# Substitutions in a minibinder against a putative nickel-responsive regulator

The surface our binder covers is made of a helix, a neighboring beta strand and the loops around them. The helix presents mostly polar and positively charged side chains, while the strand offers backbone groups with which another strand can pair. This surface belongs to a putative nickel-responsive regulator from Alphaproteobacteria.

Here is the target: MQRITISIEDDLLDELDAFMARSGATNRSEALRDLLRRGLARKAAGDAQCVGVLSYTVDLSMRDLGRRVPQSRHEHHHMAVAALSVPLDHTVAVEVAVMRGPVETVENYANGLFTERGVRHGALSLVPISEEEEVHQHGDGASHSHMHLKVRDSF

And here is the starting design, a minibinder of 65 residues: MKLVFDEENDVFYATVDKDDDITELEIYDALVEELKKHGFSEDDVKLDVYLNGEDSRDIYFTLKR

Structure prediction before any mutation:
Amino acid sequence: MQRITISIEDDLLDELDAFMARSGATNRSEALRDLLRRGLARKAAGDAQCVGVLSYTVDLSMRDLGRRVPQSRHEHHHMAVAALSVPLDHTVAVEVAVMRGPVETVENYANGLFTERGVRHGALSLVPISEEEEVHQHGDGASHSHMHLKVRDSF
Amino acid sequence: MKLVFDEENDVFYATVDKDDDITELEIYDALVEELKKHGFSEDDVKLDVYLNGEDSRDIYFTLKR
């Protein structure tokens, strides 16, 4: 591990300390490394592959919203991996959707959904992935390949 | 489409072949009708899950106990 020295303004240092309290970081070096990893990860190229996890609430009292959200998932069915819905009462559900595809496409889908009237508390998390060919051999000496998804450390 | 009521576990589910062109909404609507045939309603569902797997697309309705 290399050591570096930085100069930091007092008000920015106060913000770092507030972040530590919220995040449970145990020291300034750990908090700073965490923030750097988060900031550098945000430079994902639009064509990079990802798994996107969306969370949001749906207003169940809006009659057409309950049909439009599933219809939108079907229109993107080649990317839709999974979804779930947890009704809290007659008027609200918490929903999660898992999508796979290019970052730009997943982000565009999520932004469109989160701006729908009756959809609130939208959040999107992106997991970088790659598709890799893996070759293995059968017991008879023949070989074939499979395509596998691998989680990456960064975009 | 295969519709099943697993009465022992209080789960309704539907399974559709991966390449079937039936929509998620159509599967959902079929499950709601199956619920109603057994005397339940959508209000009896505590969780629904959609899975888009390698071989099939599935929807599961877990009932309140």

At the outset, the binder's third strand pairs with the target strand, with D48, Y50 and N52 making backbone hydrogen bonds to target S85, A83 and V81, respectively. From the binder's first helix, E24 forms a salt bridge with target R73, while L25 and D29 meet target R67.

Every structure and outcome we will discuss is a computed prediction, with no experiment to back it up. At each step, a script makes substitutions in the incumbent, the best binder so far.

1. We begin with D17P and V49A. D17, in the binder's second strand, has no lasting contact with the target, and V49, in the third, only grazes target A83 and L84. Predicted affinity decreases, so the starting design stays. The variant cannot be placed reliably on the target, which leaves no contacts to explain the loss.

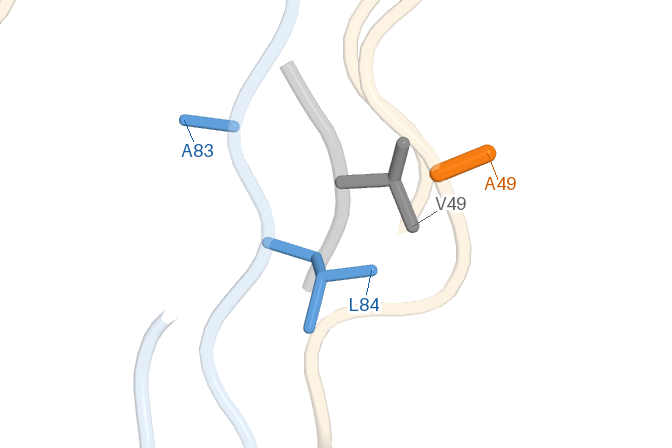
V49A near target A83 and L84, with the variant laid onto the earlier design's pose; close-ups show the old side chain in gray, the new one in orange and target residues in blue. Only one of the repeated predictions is pictured each time, with dashes for its possible hydrogen bonds; a bond that most other predictions lack is treated as absent in the text.

2. Next come D48I and R57Y. D48 pairs through its backbone with target S85, while R57, in the fourth strand, has no regular target partner. Predicted binding is improved, and this becomes the incumbent. I48 keeps the backbone bond and also rests against target S85, while Y57 finds no steady contact. Isoleucine's preference for strands may help, but either substitution could be responsible.

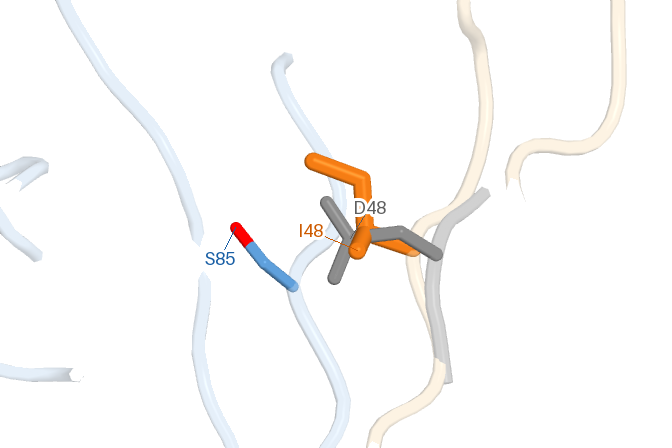
D48I beside target S85.

3. E24Y replaces the glutamate bridging to target R73, and I48N replaces the isoleucine lying against target S85. The pair is computed to be unfavorable and is dropped. No dependable binding arrangement emerges. Losing a charge pair and a good strand former could each contribute.

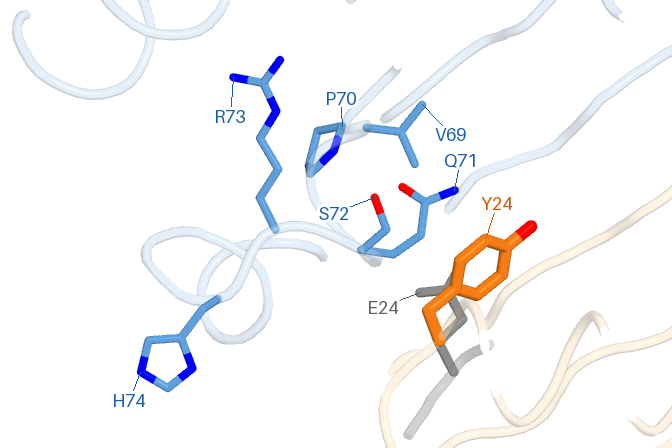
E24Y with the target stretch from V69 to H74.

4. K46S and L47I alter neighbors in the third strand. K46 brushes target S85, V86 and P87, and L47 sits against target L84. This variant is expected to be a weaker binder, and the incumbent stands. S46 makes the same faint contacts, but I47 leaves target L84 and only skims S85 and V86. Leucine's shape may fit that hydrophobic contact better.

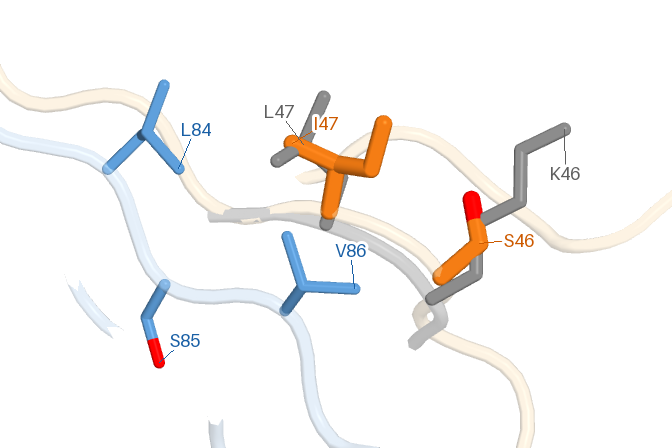
L47I and K46S with target L84, S85 and V86.

5. Now we take L25Y and N52Y. L25 leans on target R67. N52 hydrogen-bonds to the backbone of target H77 and A80, touches A80 and V81, and pairs with V81. Predicted affinity increases greatly, and both tyrosines are carried forward. Y25 spreads across target D64, R67, R68 and Q71. Y52 keeps the strand pairing, covers target R73, A80, V81 and A82, and hydrogen-bonds to R73. Meanwhile, binder E24 trades target R73 for Q71, binder Y28 meets target R67, and binder I48 loses its packing against target S85. Broad rings with polar tips plausibly suit these long, polar side chains, though we cannot divide the credit between them.

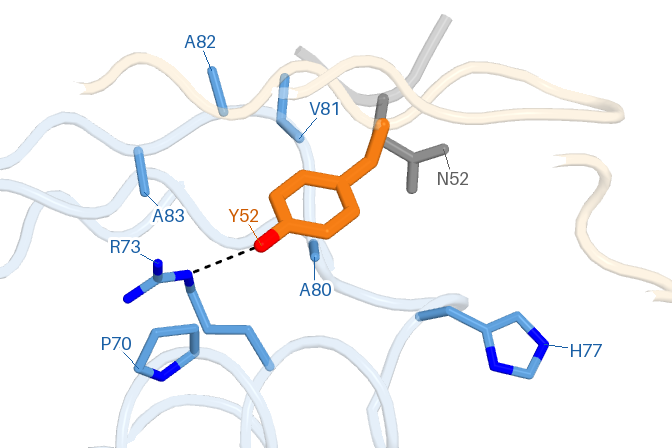
N52Y among target R73, H77, A80, V81 and A82.

6. K18Y changes a loop residue touching target H77, and Y50M changes the ring lying against target P70, R73 and A83. Together they are expected to hurt, so neither is kept. Y18 adds contact with target H74, but M50 holds only target A83, and binder Y25, Y28 and Y57 also lose contacts. A flexible methionine probably covers this patch less well than a ring.

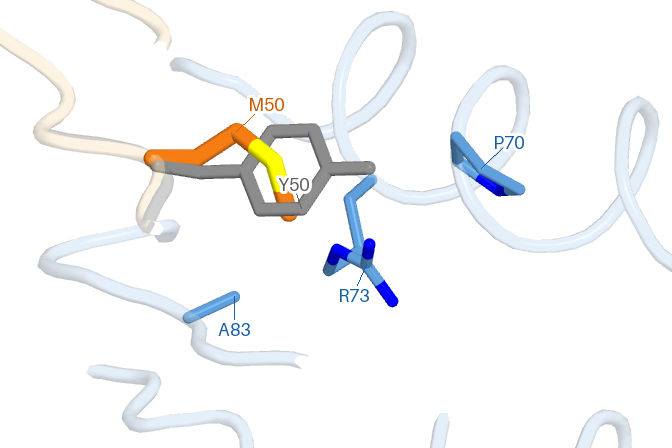
Y50M with target P70, R73 and A83.

7. This step combines T23H and Y52I. T23, in a loop, is at the fringe of target Q71, while Y52 spans target R73 and A80 through A82. Predicted binding is sharply reduced, and the incumbent remains. H23 stays peripheral. I52 retains the strand contacts and reaches target H77, but gives up R73, to which binder E24 returns. The likely cost is the lost link between the tyrosine and that arginine.

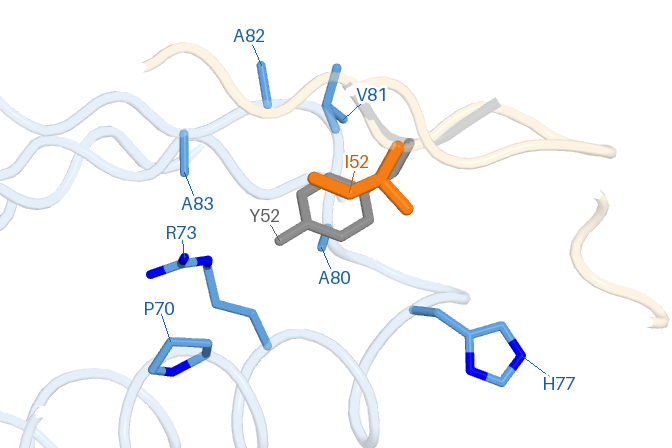
Y52I with target R73, H77 and A80 through A83.

8. L47N replaces the leucine against target L84, and Y52E replaces the tyrosine bonded to target R73. The combination is computed to be strongly unfavorable and is set aside. Its position on the target is uncertain. Glutamate could in principle pair with arginine, but both substitutions remove nonpolar surface that the strand may need.

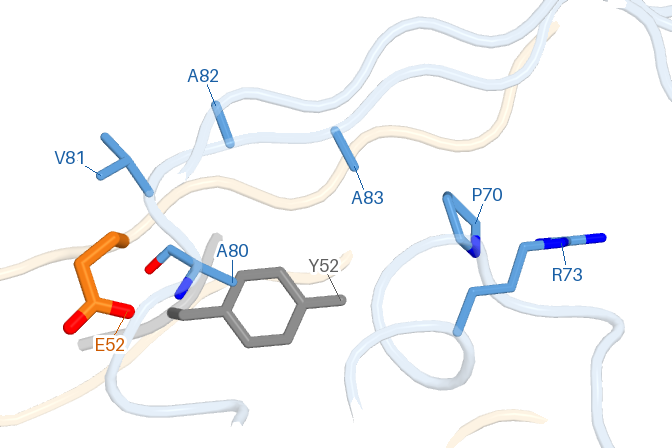
Y52E near target P70, R73 and A80 through A83.

9. We move to the first helix with Y25L and Y28R. Y25 covers target D64, R67, R68 and Q71, and Y28 also touches R67. Predicted affinity decreases, leaving the incumbent in place. L25 reaches only target R67, R28 hydrogen-bonds to the backbone of target G66, and binder D29 loses its salt bridge to R67. Less coverage and a positive charge beside that arginine are both plausible causes.

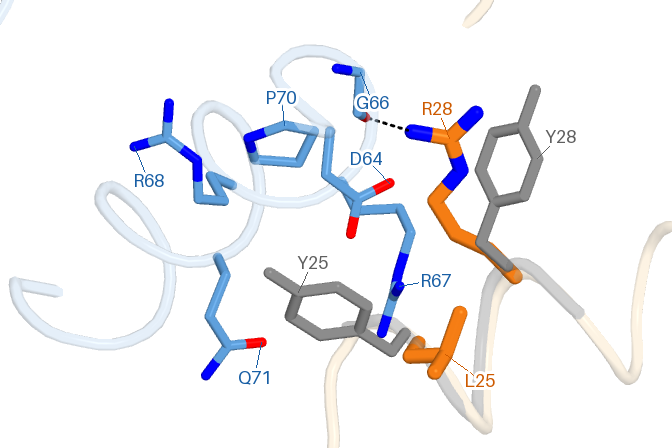
Y25L and Y28R with target D64, G66, R67, R68 and Q71.

10. V49Y and Y50L move a tyrosine one place along the third strand. V49 has only glancing contact with target A83 and L84, whereas Y50 lies against target P70, R73 and A83. The result is expected to be a much weaker binder and is discarded. With no trustworthy placement, we can only suggest that the ring is missed at 50 or crowds the binder's fold at 49.

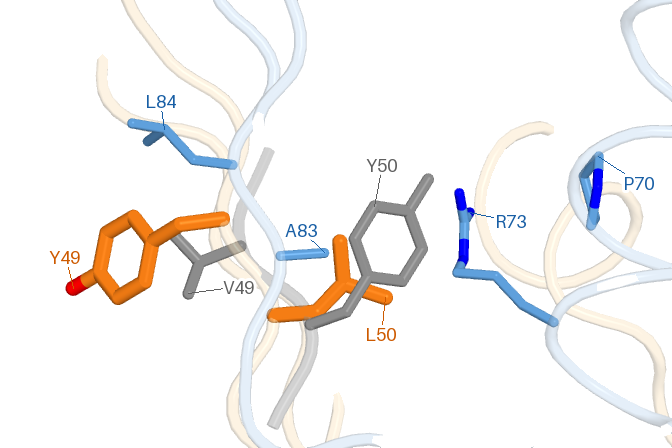
Y50L and V49Y near target P70, R73, A83 and L84.

11. T23F enlarges the loop residue that grazes target Q71, and D29E lengthens the acid paired with target R67. Predicted binding is essentially unchanged, so we keep the incumbent. F23 remains marginal and E29 preserves the salt bridge, suggesting that either acid can serve. Binder Y25 and Y28 lose some packing without an evident net cost.

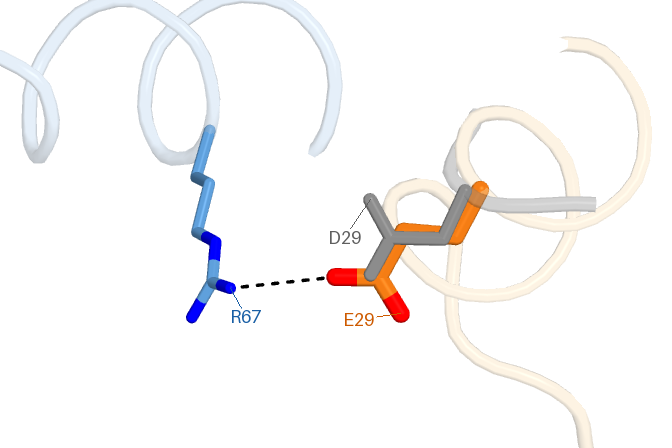
D29E beside target R67.

12. Here I22N accompanies Y25L. I22, in a loop, lightly touches target H74, and Y25 lies across target D64, R67, R68 and Q71. These substitutions are expected to hurt and are not retained. N22 is as peripheral as before, L25 again contacts only target R67, and binder E24 loses its hold on target Q71. As in step 9, suspicion falls on the smaller side chain at 25.

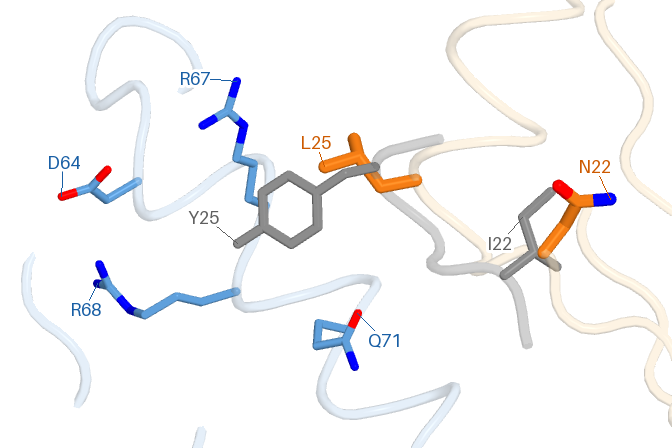
Y25L and I22N with target D64, R67, R68 and Q71.

13. Y25Q puts an amide in place of the ring over target D64, R67, R68 and Q71, while Y50F takes the hydroxyl off the ring against target P70, R73 and A83. Predicted binding is reduced, and the incumbent holds. Q25 touches just target R67, F50 loses target R73, and binder Y28 and D29 disengage from R67. Either tyrosine's reach may be what is missing.

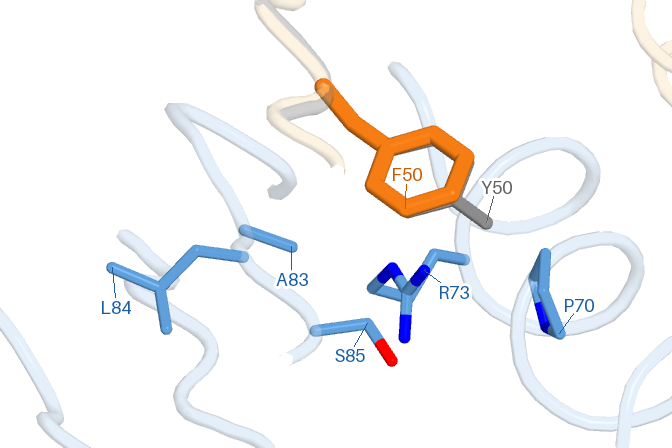
Y50F with target P70, R73 and A83 through S85.

14. Now consider D17P with Y28Q. D17 has no consistent target contact, and Y28 rests on target R67. The pair is computed to be favorable and gives us a new incumbent. Q28 keeps that packing and adds a hydrogen bond to R67, while P17 makes no steady contact. Binder Y50 gains target L84, although Y25 loses target D64 and Y57 loses a hydrogen bond to target H74. An amide accepting a bond from arginine is a reasonable explanation, but proline could also act through the fold.

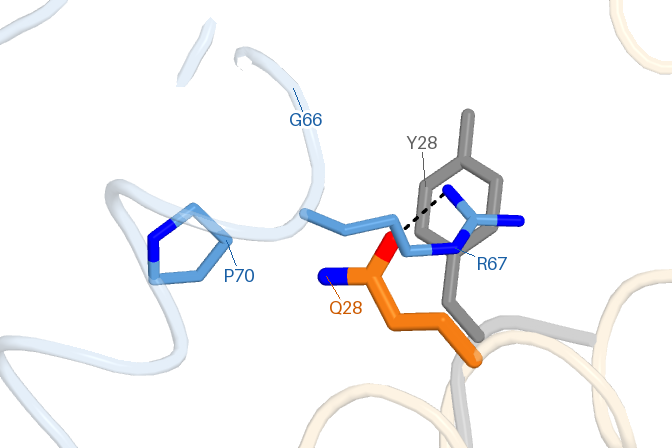
Y28Q with target G66, R67 and P70.

15. L47I reshapes the side chain against target L84, and Y52F removes the hydroxyl from the tyrosine bonded to target R73. Predicted affinity decreases steeply, and neither goes forward. F52 keeps the ring's packing but lacks the bond to R73. I47 shifts to target V86, and binder Q28 lets go of target R67. The hydroxyl probably matters, although L47I also appears in the loss at step 4 and may share the blame.

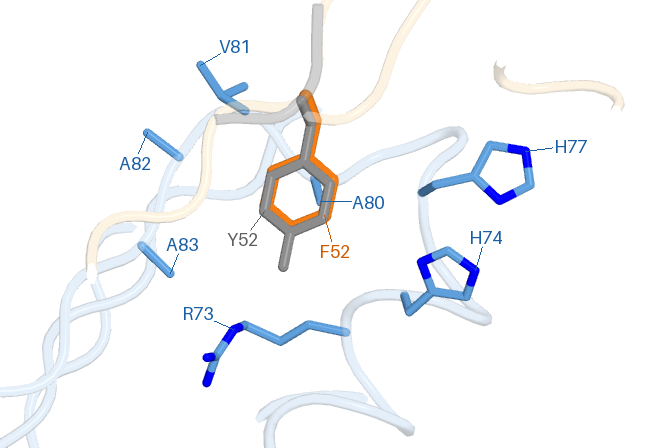
Y52F with target R73, H74, H77 and A80 through A83.

16. T23Y and E24R lie where a loop enters the first helix. T23 skims target Q71 and H74, while E24 nestles against P70, Q71 and H74, with a backbone hydrogen bond to Q71. This is expected to hurt badly, and the incumbent stays. The binder shifts, bringing Y23 to target R67 and R24 to target G66 and a salt bridge with E95. Binder Y25 loses target R67 and Q71, and I22 loses its backbone bond to target H74. A positive charge may be poorly tolerated against this arginine-rich helix.

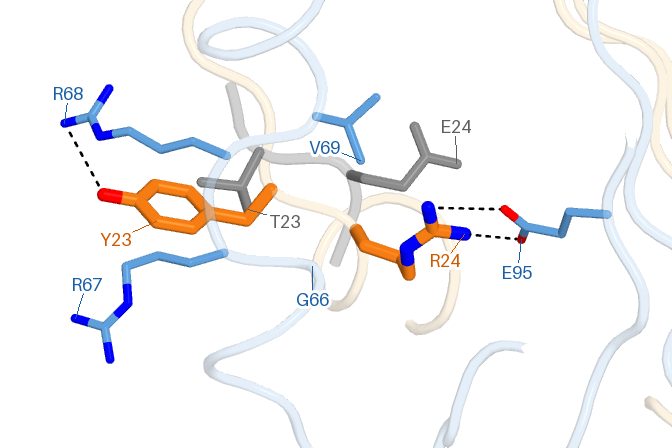
E24R and T23Y with target G66 through V69 and E95, the old binder laid onto the new pose.

17. Back on the third strand, we have V49I and Y52P. V49 brushes target A83 and L84, and Y52 bonds to both target R73 and the backbone of V81. Predicted binding is greatly reduced, so the variant is dropped. It has no reliable docked arrangement. Proline lacks both the aromatic ring and a backbone amide hydrogen, so it could disrupt packing and strand pairing together.

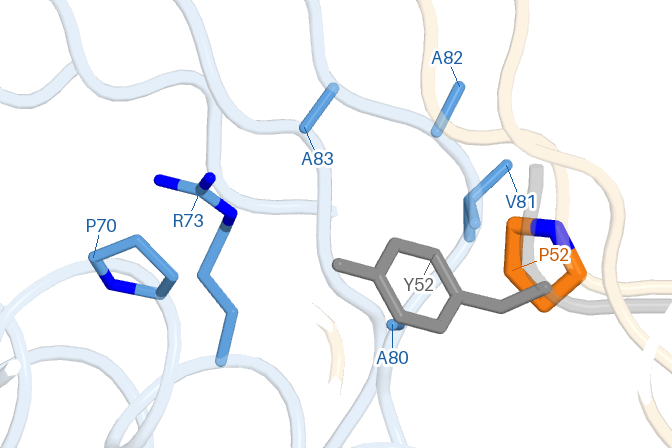
Y52P near target P70, R73 and A80 through A83.

18. E42K reverses a loop charge paired with target R67, and Y50E puts an acid where the ring meets target P70, R73, A83 and L84. The variant is expected to be a far weaker binder and is not adopted. K42 has no steady partner. E50 keeps target A83 and forms a salt bridge with R73, but sheds its other packing, while binder Y52 and Q28 lose their hydrogen bonds to target R73 and R67. The new charge pair apparently cannot repay these losses.

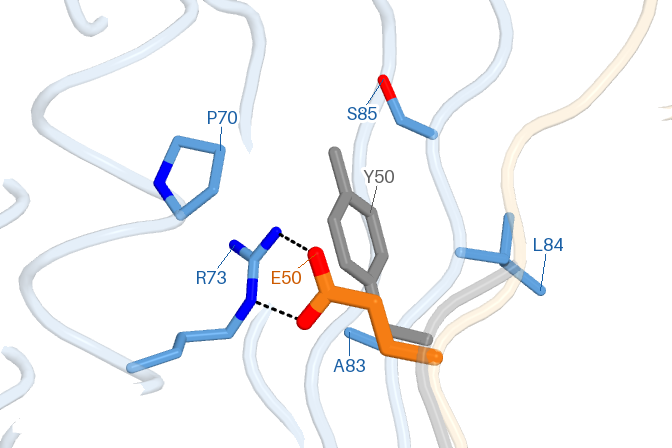
Y50E with target P70, R73 and A83 through S85.

The best design overall is therefore the incumbent from step 14, carrying D17P, L25Y, Y28Q, D48I, N52Y and R57Y. Its predicted binding is greatly improved over the start, and its interface is modelled with confidence.

Its sequence is: MKLVFDEENDVFYATVPKDDDITEYEIQDALVEELKKHGFSEDDVKLIVYLYGEDSYDIYFTLKR

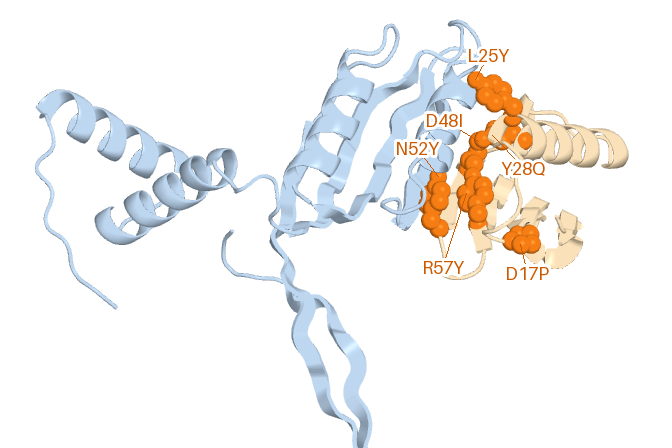
The whole final complex, with the target in pale blue, the binder in pale orange and side chains that differ from the start as orange spheres.

So what does this target want? Because the substitutions come in pairs, individual preferences remain inferences. The predictions favor a binder strand whose backbone pairs with target S85, A83 and V81 through positions 48, 50 and 52. They favor tyrosine at 52, for packing and a hydrogen bond to target R73, and tyrosine at 50, reaching from the target's strand to P70 and R73 on its helix. Leucine at 47 appears to suit target L84, and isoleucine appears to suit position 48.

On the binder's helix, the predictions favor a broad tyrosine at 25 over target R67, R68 and Q71, with glutamate kept at 24. Around target R67, they favor a hydrogen-bonding glutamine at 28 and acids at 29 and 42, with either acid tolerated at 29. They argue against positive charges at 24, 28 or 42, smaller side chains at 25, proline in the pairing strand, and giving up the tyrosine at 50 or 52, even for phenylalanine.